Our target was the anaerobic benzoate catabolism transcriptional regulator from Pseudomonadota: MKVHDKIRTMRELRHWSQEEMAARLSMSTNGYAKLERGETRLNIPKLEQIAGVLDVGLNDLMAISERSVICLFNENGPHSNNYYANSSQELTTEINRLQQQLQHQEALGAQKDALIAQQAREIETLRTLVAVLQKNGSA

We began with this 79-residue minibinder: SISEAMRIVERKMEAVKDKIIRATNSINDVERALAAMSDSHPKFPKAEARLARLKIEKNQLMLEGIALLQQYWDLWQMQ

In silico complex, binder last:
Amino acid sequence: MKVHDKIRTMRELRHWSQEEMAARLSMSTNGYAKLERGETRLNIPKLEQIAGVLDVGLNDLMAISERSVICLFNENGPHSNNYYANSSQELTTEINRLQQQLQHQEALGAQKDALIAQQAREIETLRTLVAVLQKNGSA
Amino acid sequence: SISEAMRIVERKMEAVKDKIIRATNSINDVERALAAMSDSHPKFPKAEARLARLKIEKNQLMLEGIALLQQYWDLWQMQ
């Protein structure tokens, strides 16, 4: 079944007119009618919008093999109906945030290591002093 | 053929899916380890860094998945 036929079927199951579906998609009724006839090229962002309005998973809409695709965007939630959790922009933003966090964590680790090394030198100095004082006190 | 190209993209998508699942499992394991240790534990900073690297890897894999899905859909529409 082609995706355009599936969209029409899902709309009809909800008893929505083409005008009502167009309103939910912020489209003209004529523009939506062309989409249902297969006269509109659909990209992933538009399919996500349609899936959201229909409250279905993107894989259900795209008619892609269940073995190949459905799990790429499934976050393993037994009650999740959202198979496409993040946009490319959100993923890129989170990568940048995590990279900054990692750089900050590495800098703090280096500072902590320097402090530990300083404390170890201080302890050795004190041990040396105690040994000298004990030796002189015995004499 | 278009069908052959689509089969190749499907195999790549399946491989990315497996990597996402493994990264997600590793993230969950590290999160459990972090929840079980105090902030002052000697291994806490290394575990935090590992978690950040795993999340970066997972997000990069999800970007690859989106690109492959777009390739598959473009090919599907050419049929």
């Amino acid at each position: 079944m082609k995706v355009h036929d599936k969209i029409r079927t899902m709309r009809e199951l909800r008893h929505w007119s083409q005008e009502e579906m167009a309103a939910r998609l912020s489209m003209s009724t004529n523009g939506y009618a062309k989409l249902e006839r297969g006269e509109t090229r659909l990209n992933i962002p538009k399919l996500e919008q349609i899936a959201g309005v229909l409250d279905v998973g993107l894989n259900d809409l795209m008619a892609i093999s269940e073995r190949s695709v459905i799990c790429l965007f499934n976050e393993n939630g037994p009650h999740s109906n959202n198979y496409y959790a993040n946009s490319s922009q959100e993923l890129t933003t989170e990568i940048n945030r995590l990279q900054q966090q990692l750089q900050h964590q590495e800098a703090l680790g280096a500072q902590k290591d320097a402090l530990i090394a300083q404390q170890a030198r201080e302890i050795e100095t004190l041990r040396t002093l105690v040994a000298v004082l004990q030796k002189n006190g015995s004499a | 053929s278009i069908s052959e190209a689509m089969r190749i993209v499907e195999r790549k998508m399946e491989a990315v899916k497996d990597k996402i699942i493994r990264a997600t499992n590793s993230i969950n394991d590290v999160e459990r380890a972090l929840a079980a240790m105090s902030d002052s534990h000697p291994k806490f900073p290394k575990a935090e860094a590992r978690l950040a690297r795993l999340k970066i890897e997972k997000n990069q894999l999800m970007l690859e998945g989106i690109a492959l899905l777009q390739q598959y859909w473009d090919l599907w529409q050419m049929q």

Let's walk along the site, which the binder covered mainly with its second helix. At one end, binder residues from Ala52 to Leu63 lay along a target helix bearing Leu91, Ile95, Leu98 and Leu102. At the other, binder Leu69, Tyr72 and Trp73 met a hydrophobic patch that included target Ile44, Leu47, Met62 and Ile64, while binder Trp76 rested against target Lys2.

All structures were modelled, and it was computation, not measurement, that decided whether a mutation strengthened binding, weakened it or left it alone. Every mutation was in the binder, and each variant was built from and compared with the best design so far, which I'll call the reference.

## Variant 1: Glu48Leu and Asn59Gly

Glu48Leu and Asn59Gly together left predicted binding about the same, so the reference stayed. Position 48 only grazed the target with either side chain. Glycine gave up most of the asparagine's contact with target Leu91 and Ile95, and binder Lys17 and Ala52 lost contacts too. The contacts don't explain why these losses went unpunished.

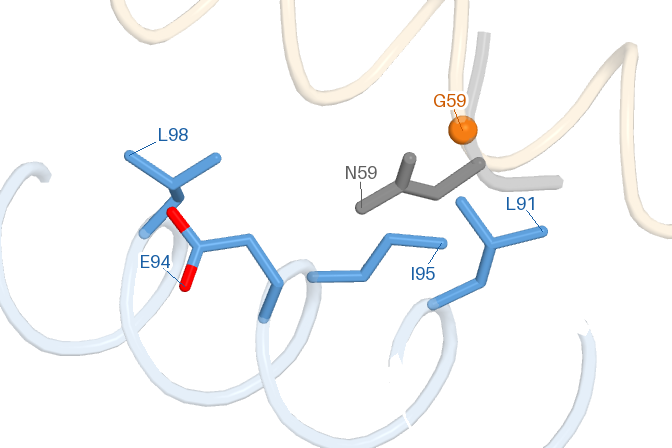
Asn59Gly near target Leu91 and Ile95, with the old side chain in gray, the new residue in orange and target residues in blue. Each close-up shows one of several predicted models, with close polar atoms joined by dashes; only those that persist from model to model count as bonds in the text.

## Variant 2: Trp73Ile

Trp73Ile came out far ahead in the prediction and became the reference. Tryptophan had touched target Val3, Ile44, Leu47 and Met62 and hydrogen-bonded to the backbone of Leu42. Isoleucine gave up that bond and Val3, but nestled against Leu42 and kept the rest. On the first helix, binder Glu10 gained contact with target Ile64, and binder Glu14 with target Arg67 and Ser68. A compact hydrophobic side chain probably fitted this patch better and let the whole binder settle.

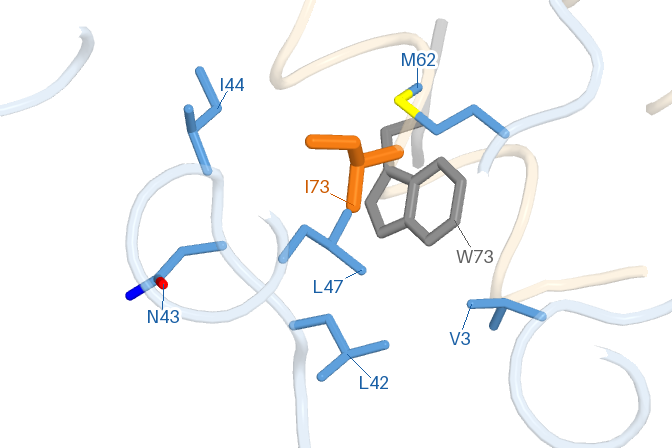
Trp73Ile among target Leu42, Ile44, Leu47 and Met62.

## Variant 3: Glu10Lys

Glu10Lys ranked level with the reference and was set aside. Glutamate had leaned on target Ile64 and hydrogen-bonded to Ser68, whereas lysine only brushed them. With contacts elsewhere both gained and lost, that hydrogen bond appeared dispensable.

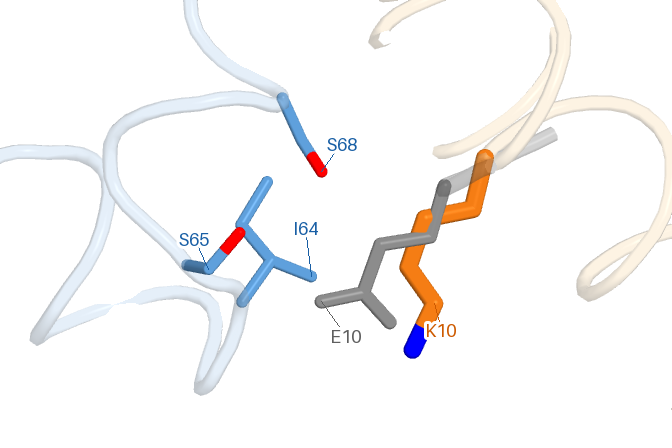
Glu10Lys beside target Ile64, Ser65 and Ser68.

## Variant 4: Asn59Leu

With Asn59Leu, predicted binding hardly moved, and asparagine stayed. Leucine kept the contact with target Ile95 but exchanged Leu91 for Glu94. The greasier side chain seems to have shifted the packing without improving it.

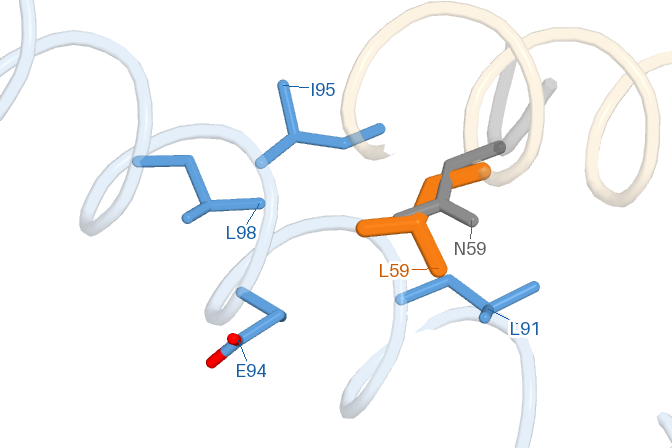
Asn59Leu facing target Leu91, Glu94 and Ile95.

## Variant 5: Ile73Thr

The Ile73Thr variant was predicted to bind more weakly and was dropped. Threonine still reached target Ile44, Leu47 and Met62 but lost Leu42, and the binder's first helix lost contacts as well. Threonine branches like isoleucine but is smaller and carries a hydroxyl, which probably suited this oily patch less well.

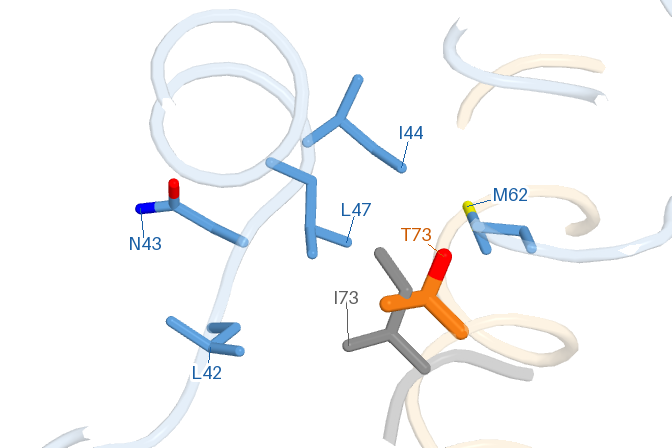
Ile73Thr with target Leu42, Ile44, Leu47 and Met62.

## Variant 6: Trp76Leu

Trp76Leu ranked far lower, so tryptophan remained. In the reference, its broad ring lay against target Val3, Leu47, Leu61 and Met62. The leucine variant could not be placed reliably, so I can't describe its contacts. Plausibly, leucine was too small to span that surface.

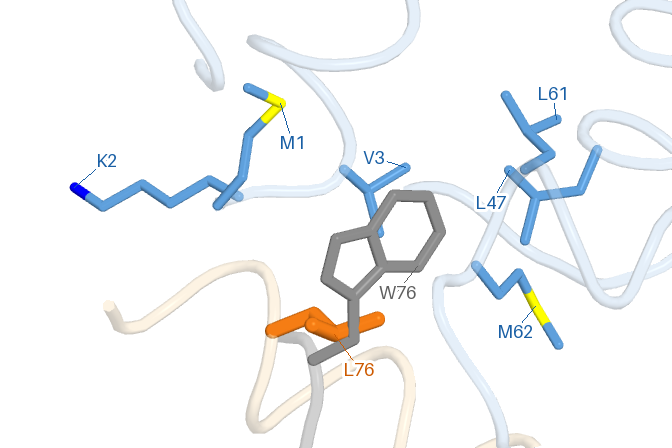
Trp76Leu near target Val3, Leu47, Leu61 and Met62.

## Variant 7: Glu10Ala

Glu10Ala made no real difference to the prediction and was not kept. Alanine held no lasting contact with the target, giving up glutamate's hold on Ile64 and Ser68, and binder Trp76 lost touch with target Leu47. Again, the glutamate seemed to contribute little.

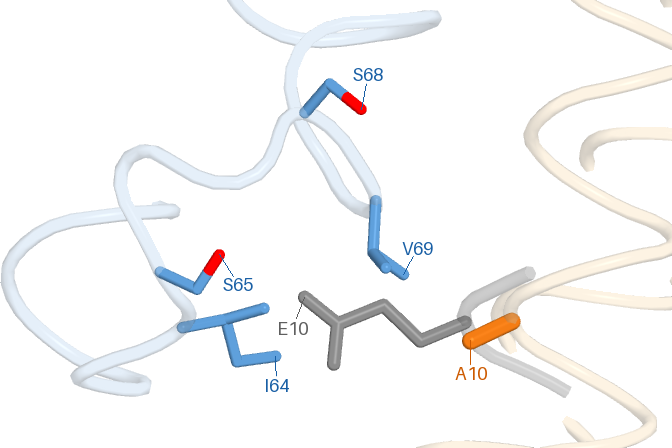
Glu10Ala near target Ile64, Ser68 and Val69.

## Variant 8: Glu14Gln and Ile56Val

The pair Glu14Gln and Ile56Val ranked about even with the reference, and neither was carried forward. Glutamine reproduced glutamate's contacts with target Arg67 and Ser68, including the hydrogen bond to the serine. Valine kept target Leu98 but no longer reached Gln99. Both were conservative substitutions, which may be why the pair was tolerated.

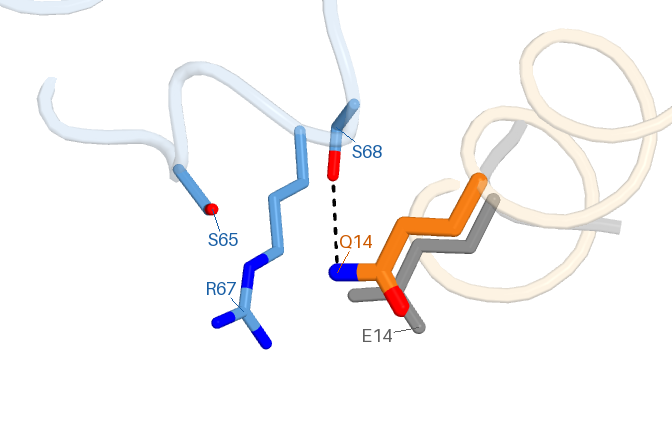
Glu14Gln beside target Ser65, Arg67 and Ser68.

## Variant 9: Glu10Arg

Predicted binding held steady with Glu10Arg, and the reference stood. Arginine stayed against target Ile64 but lost the hydrogen bond to Ser68, while contacts elsewhere with target Val69 and Leu72 slipped. Acidic, basic and small side chains had now all fared alike here.

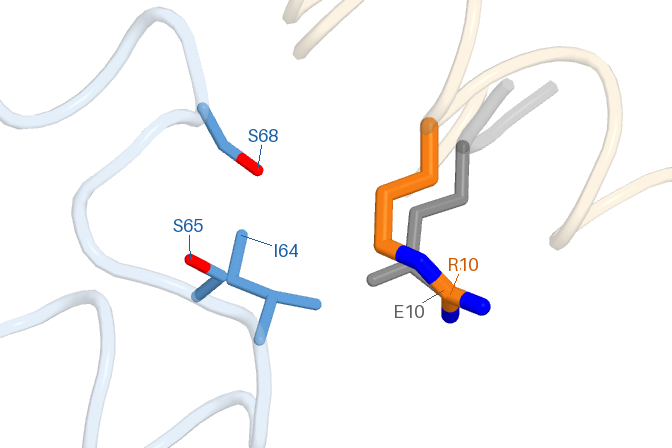
Glu10Arg alongside target Ile64, Ser65 and Ser68.

## Variant 10: Lys17Gly

With Lys17Gly, the design was predicted to bind more tightly, and it became the reference. Lysine had hydrogen-bonded to the target backbone at Glu66 and Val69, while glycine merely skimmed Arg67 and Ile70. But the neighbours rearranged: binder Glu14 traded its packing against target Ser68 for a hydrogen bond to Ser65, and binder Ile20 reached target Cys71, although some packing against target Leu72 was lost. Glycine usually costs a helix stability, so perhaps removing the long side chain allowed a fit that outweighed the cost.

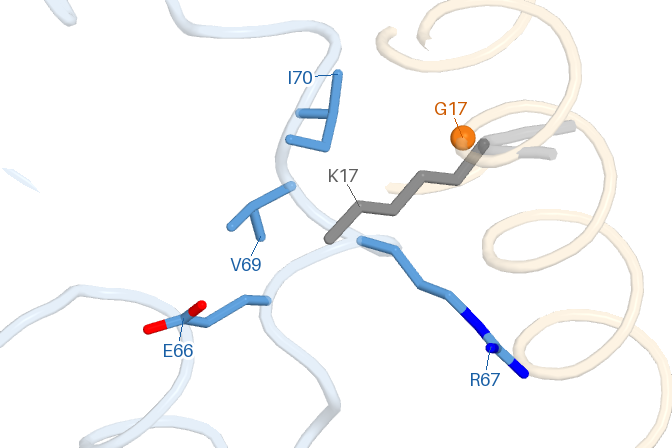
Lys17Gly near target Glu66, Arg67, Val69 and Ile70.

## Variant 11: Glu14Lys

Glu14Lys came out roughly level in the prediction and was not retained. Glutamate had made a salt bridge with target Arg67 and a hydrogen bond to Ser65, whereas lysine made only glancing contact. You might expect a penalty for reversing that charge, but exposed polar pairs compete with water and may have been worth little here.

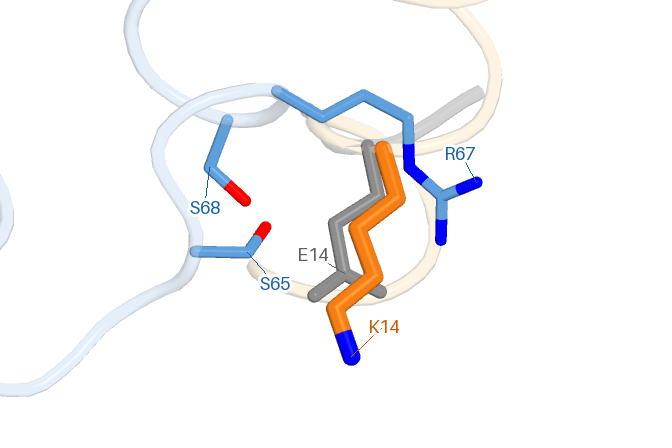
Glu14Lys facing target Ser65, Arg67 and Ser68.

## Variant 12: Leu63Trp

Predicted binding was weaker with Leu63Trp, so leucine stayed. Both side chains met target Ser88 and Leu91, but with tryptophan present, neighbouring binder Met62 lost its contact with Leu91. The larger ring found no new partner and may have crowded the two helices.

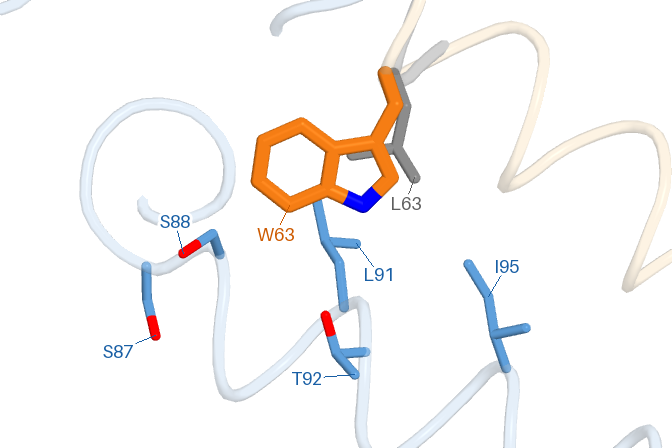
Leu63Trp against target Ser88, Leu91 and Thr92.

## Variant 13: Gly65Pro

Gly65Pro fell far behind in the prediction and was discarded. Proline made fuller contact with target Cys71 than glycine had, but binder Ile20 and Ile66 both lost theirs with that cysteine. Proline lacks the backbone amide hydrogen that a helix relies on, so it likely distorted the binder's main helix.

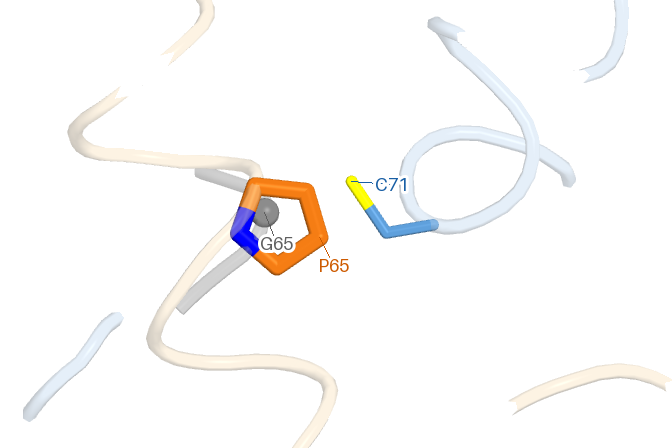
Gly65Pro next to target Cys71.

## Variant 14: Glu10Lys and Ala49Arg

Glu10Lys with Ala49Arg ranked higher, and both mutations entered the reference. Lysine touched target Ile64, as glutamate had. Where alanine had scarcely reached target Leu102 and Gln105, arginine lay against both and against Glu106, a plausible match for its long chain and positive tip. Elsewhere, binder Met13 gained target Ile64, and binder Glu14 lost target Ser65. Since Glu10Lys alone had been neutral, arginine is the likelier contributor, but that test used an earlier reference and Ala49Arg was never tried alone.

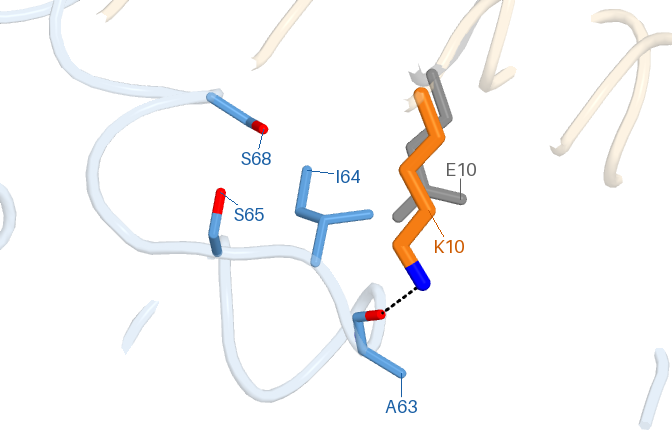
Glu10Lys near target Ala63, Ile64, Ser65 and Ser68.

## Variant 15: Glu14Gln

On its own, Glu14Gln left the ranking essentially unchanged, and glutamate remained. Glutamine still rested on target Arg67 but could not form the salt bridge, another sign that this charge pair added little.

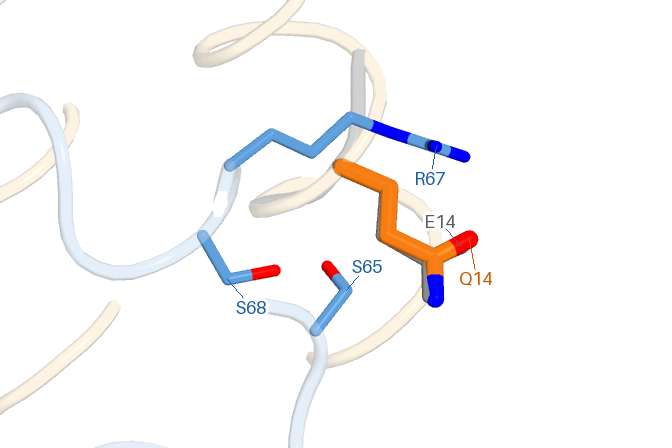
Glu14Gln with target Ser65, Arg67 and Ser68.

## Variant 16: Glu14Arg and Ile56Val

Glu14Arg plus Ile56Val came out behind in the prediction, and neither was kept. Position 14 swapped its salt bridge from target Arg67 to Glu66 and made a backbone hydrogen bond to Ser68. Valine again lost target Gln99, and binder Arg49 lost its packing against target Glu106. We can't blame either mutation alone: valine had been tolerated in another pair, and lysine at position 14 had shown that a positive charge need not hurt.

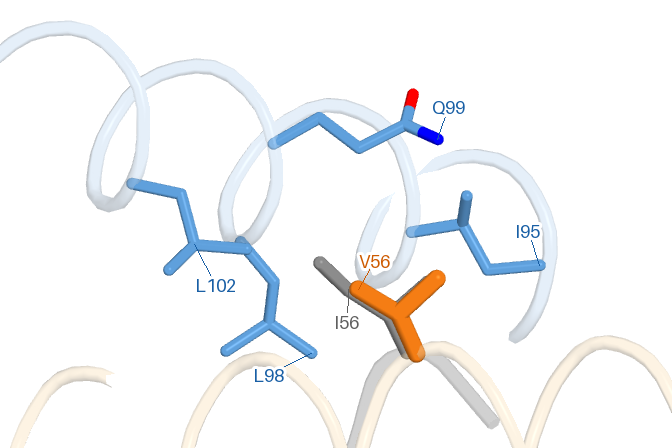
Ile56Val facing target Ile95, Leu98, Gln99 and Leu102.

## What this target wants

The best design carried Glu10Lys, Lys17Gly, Ala49Arg and Trp73Ile. It ranked far higher than the start, and its interface was predicted with confidence.

Here is its sequence: SISEAMRIVKRKMEAVGDKIIRATNSINDVERALAAMSDSHPKFPKAERRLARLKIEKNQLMLEGIALLQQYIDLWQMQ

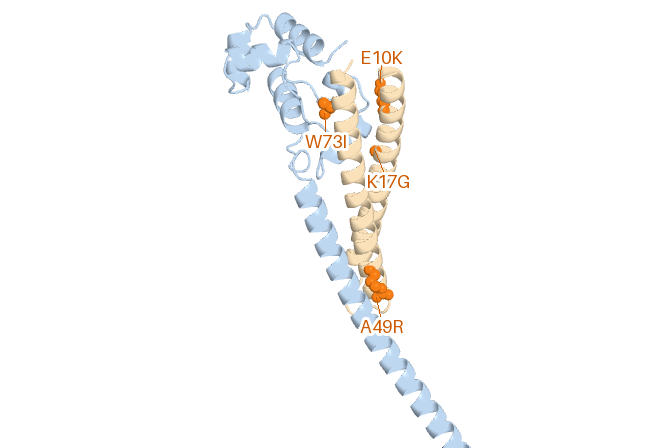
The whole final complex, with the target in pale blue, the binder in pale orange and the side chains that differ from the start as orange spheres.

So what should you take away? Above all, the predictions favored well-matched hydrophobic side chains on the target patch around Val3, Leu42, Ile44, Leu47 and Met62. At binder position 73, isoleucine beat both bulky tryptophan and polar threonine, yet one helical turn away, at 76, tryptophan far outranked leucine. Binder Leu69 and Tyr72 added to that surface, though they were never varied.

Along the target helix from Ser88 to Glu106, the predictions favored leucine over tryptophan at binder position 63, and probably a long arginine at 49. On the binder's first helix, they preferred glycine to lysine at 17, while positions 10 and 14 tolerated every single mutation tried, even when polar bonds were lost.

By these predictions, you should avoid shrinking Trp76, putting a bulky or polar residue at 73, crowding 63, combining Glu14Arg with Ile56Val, or interrupting the second helix with proline.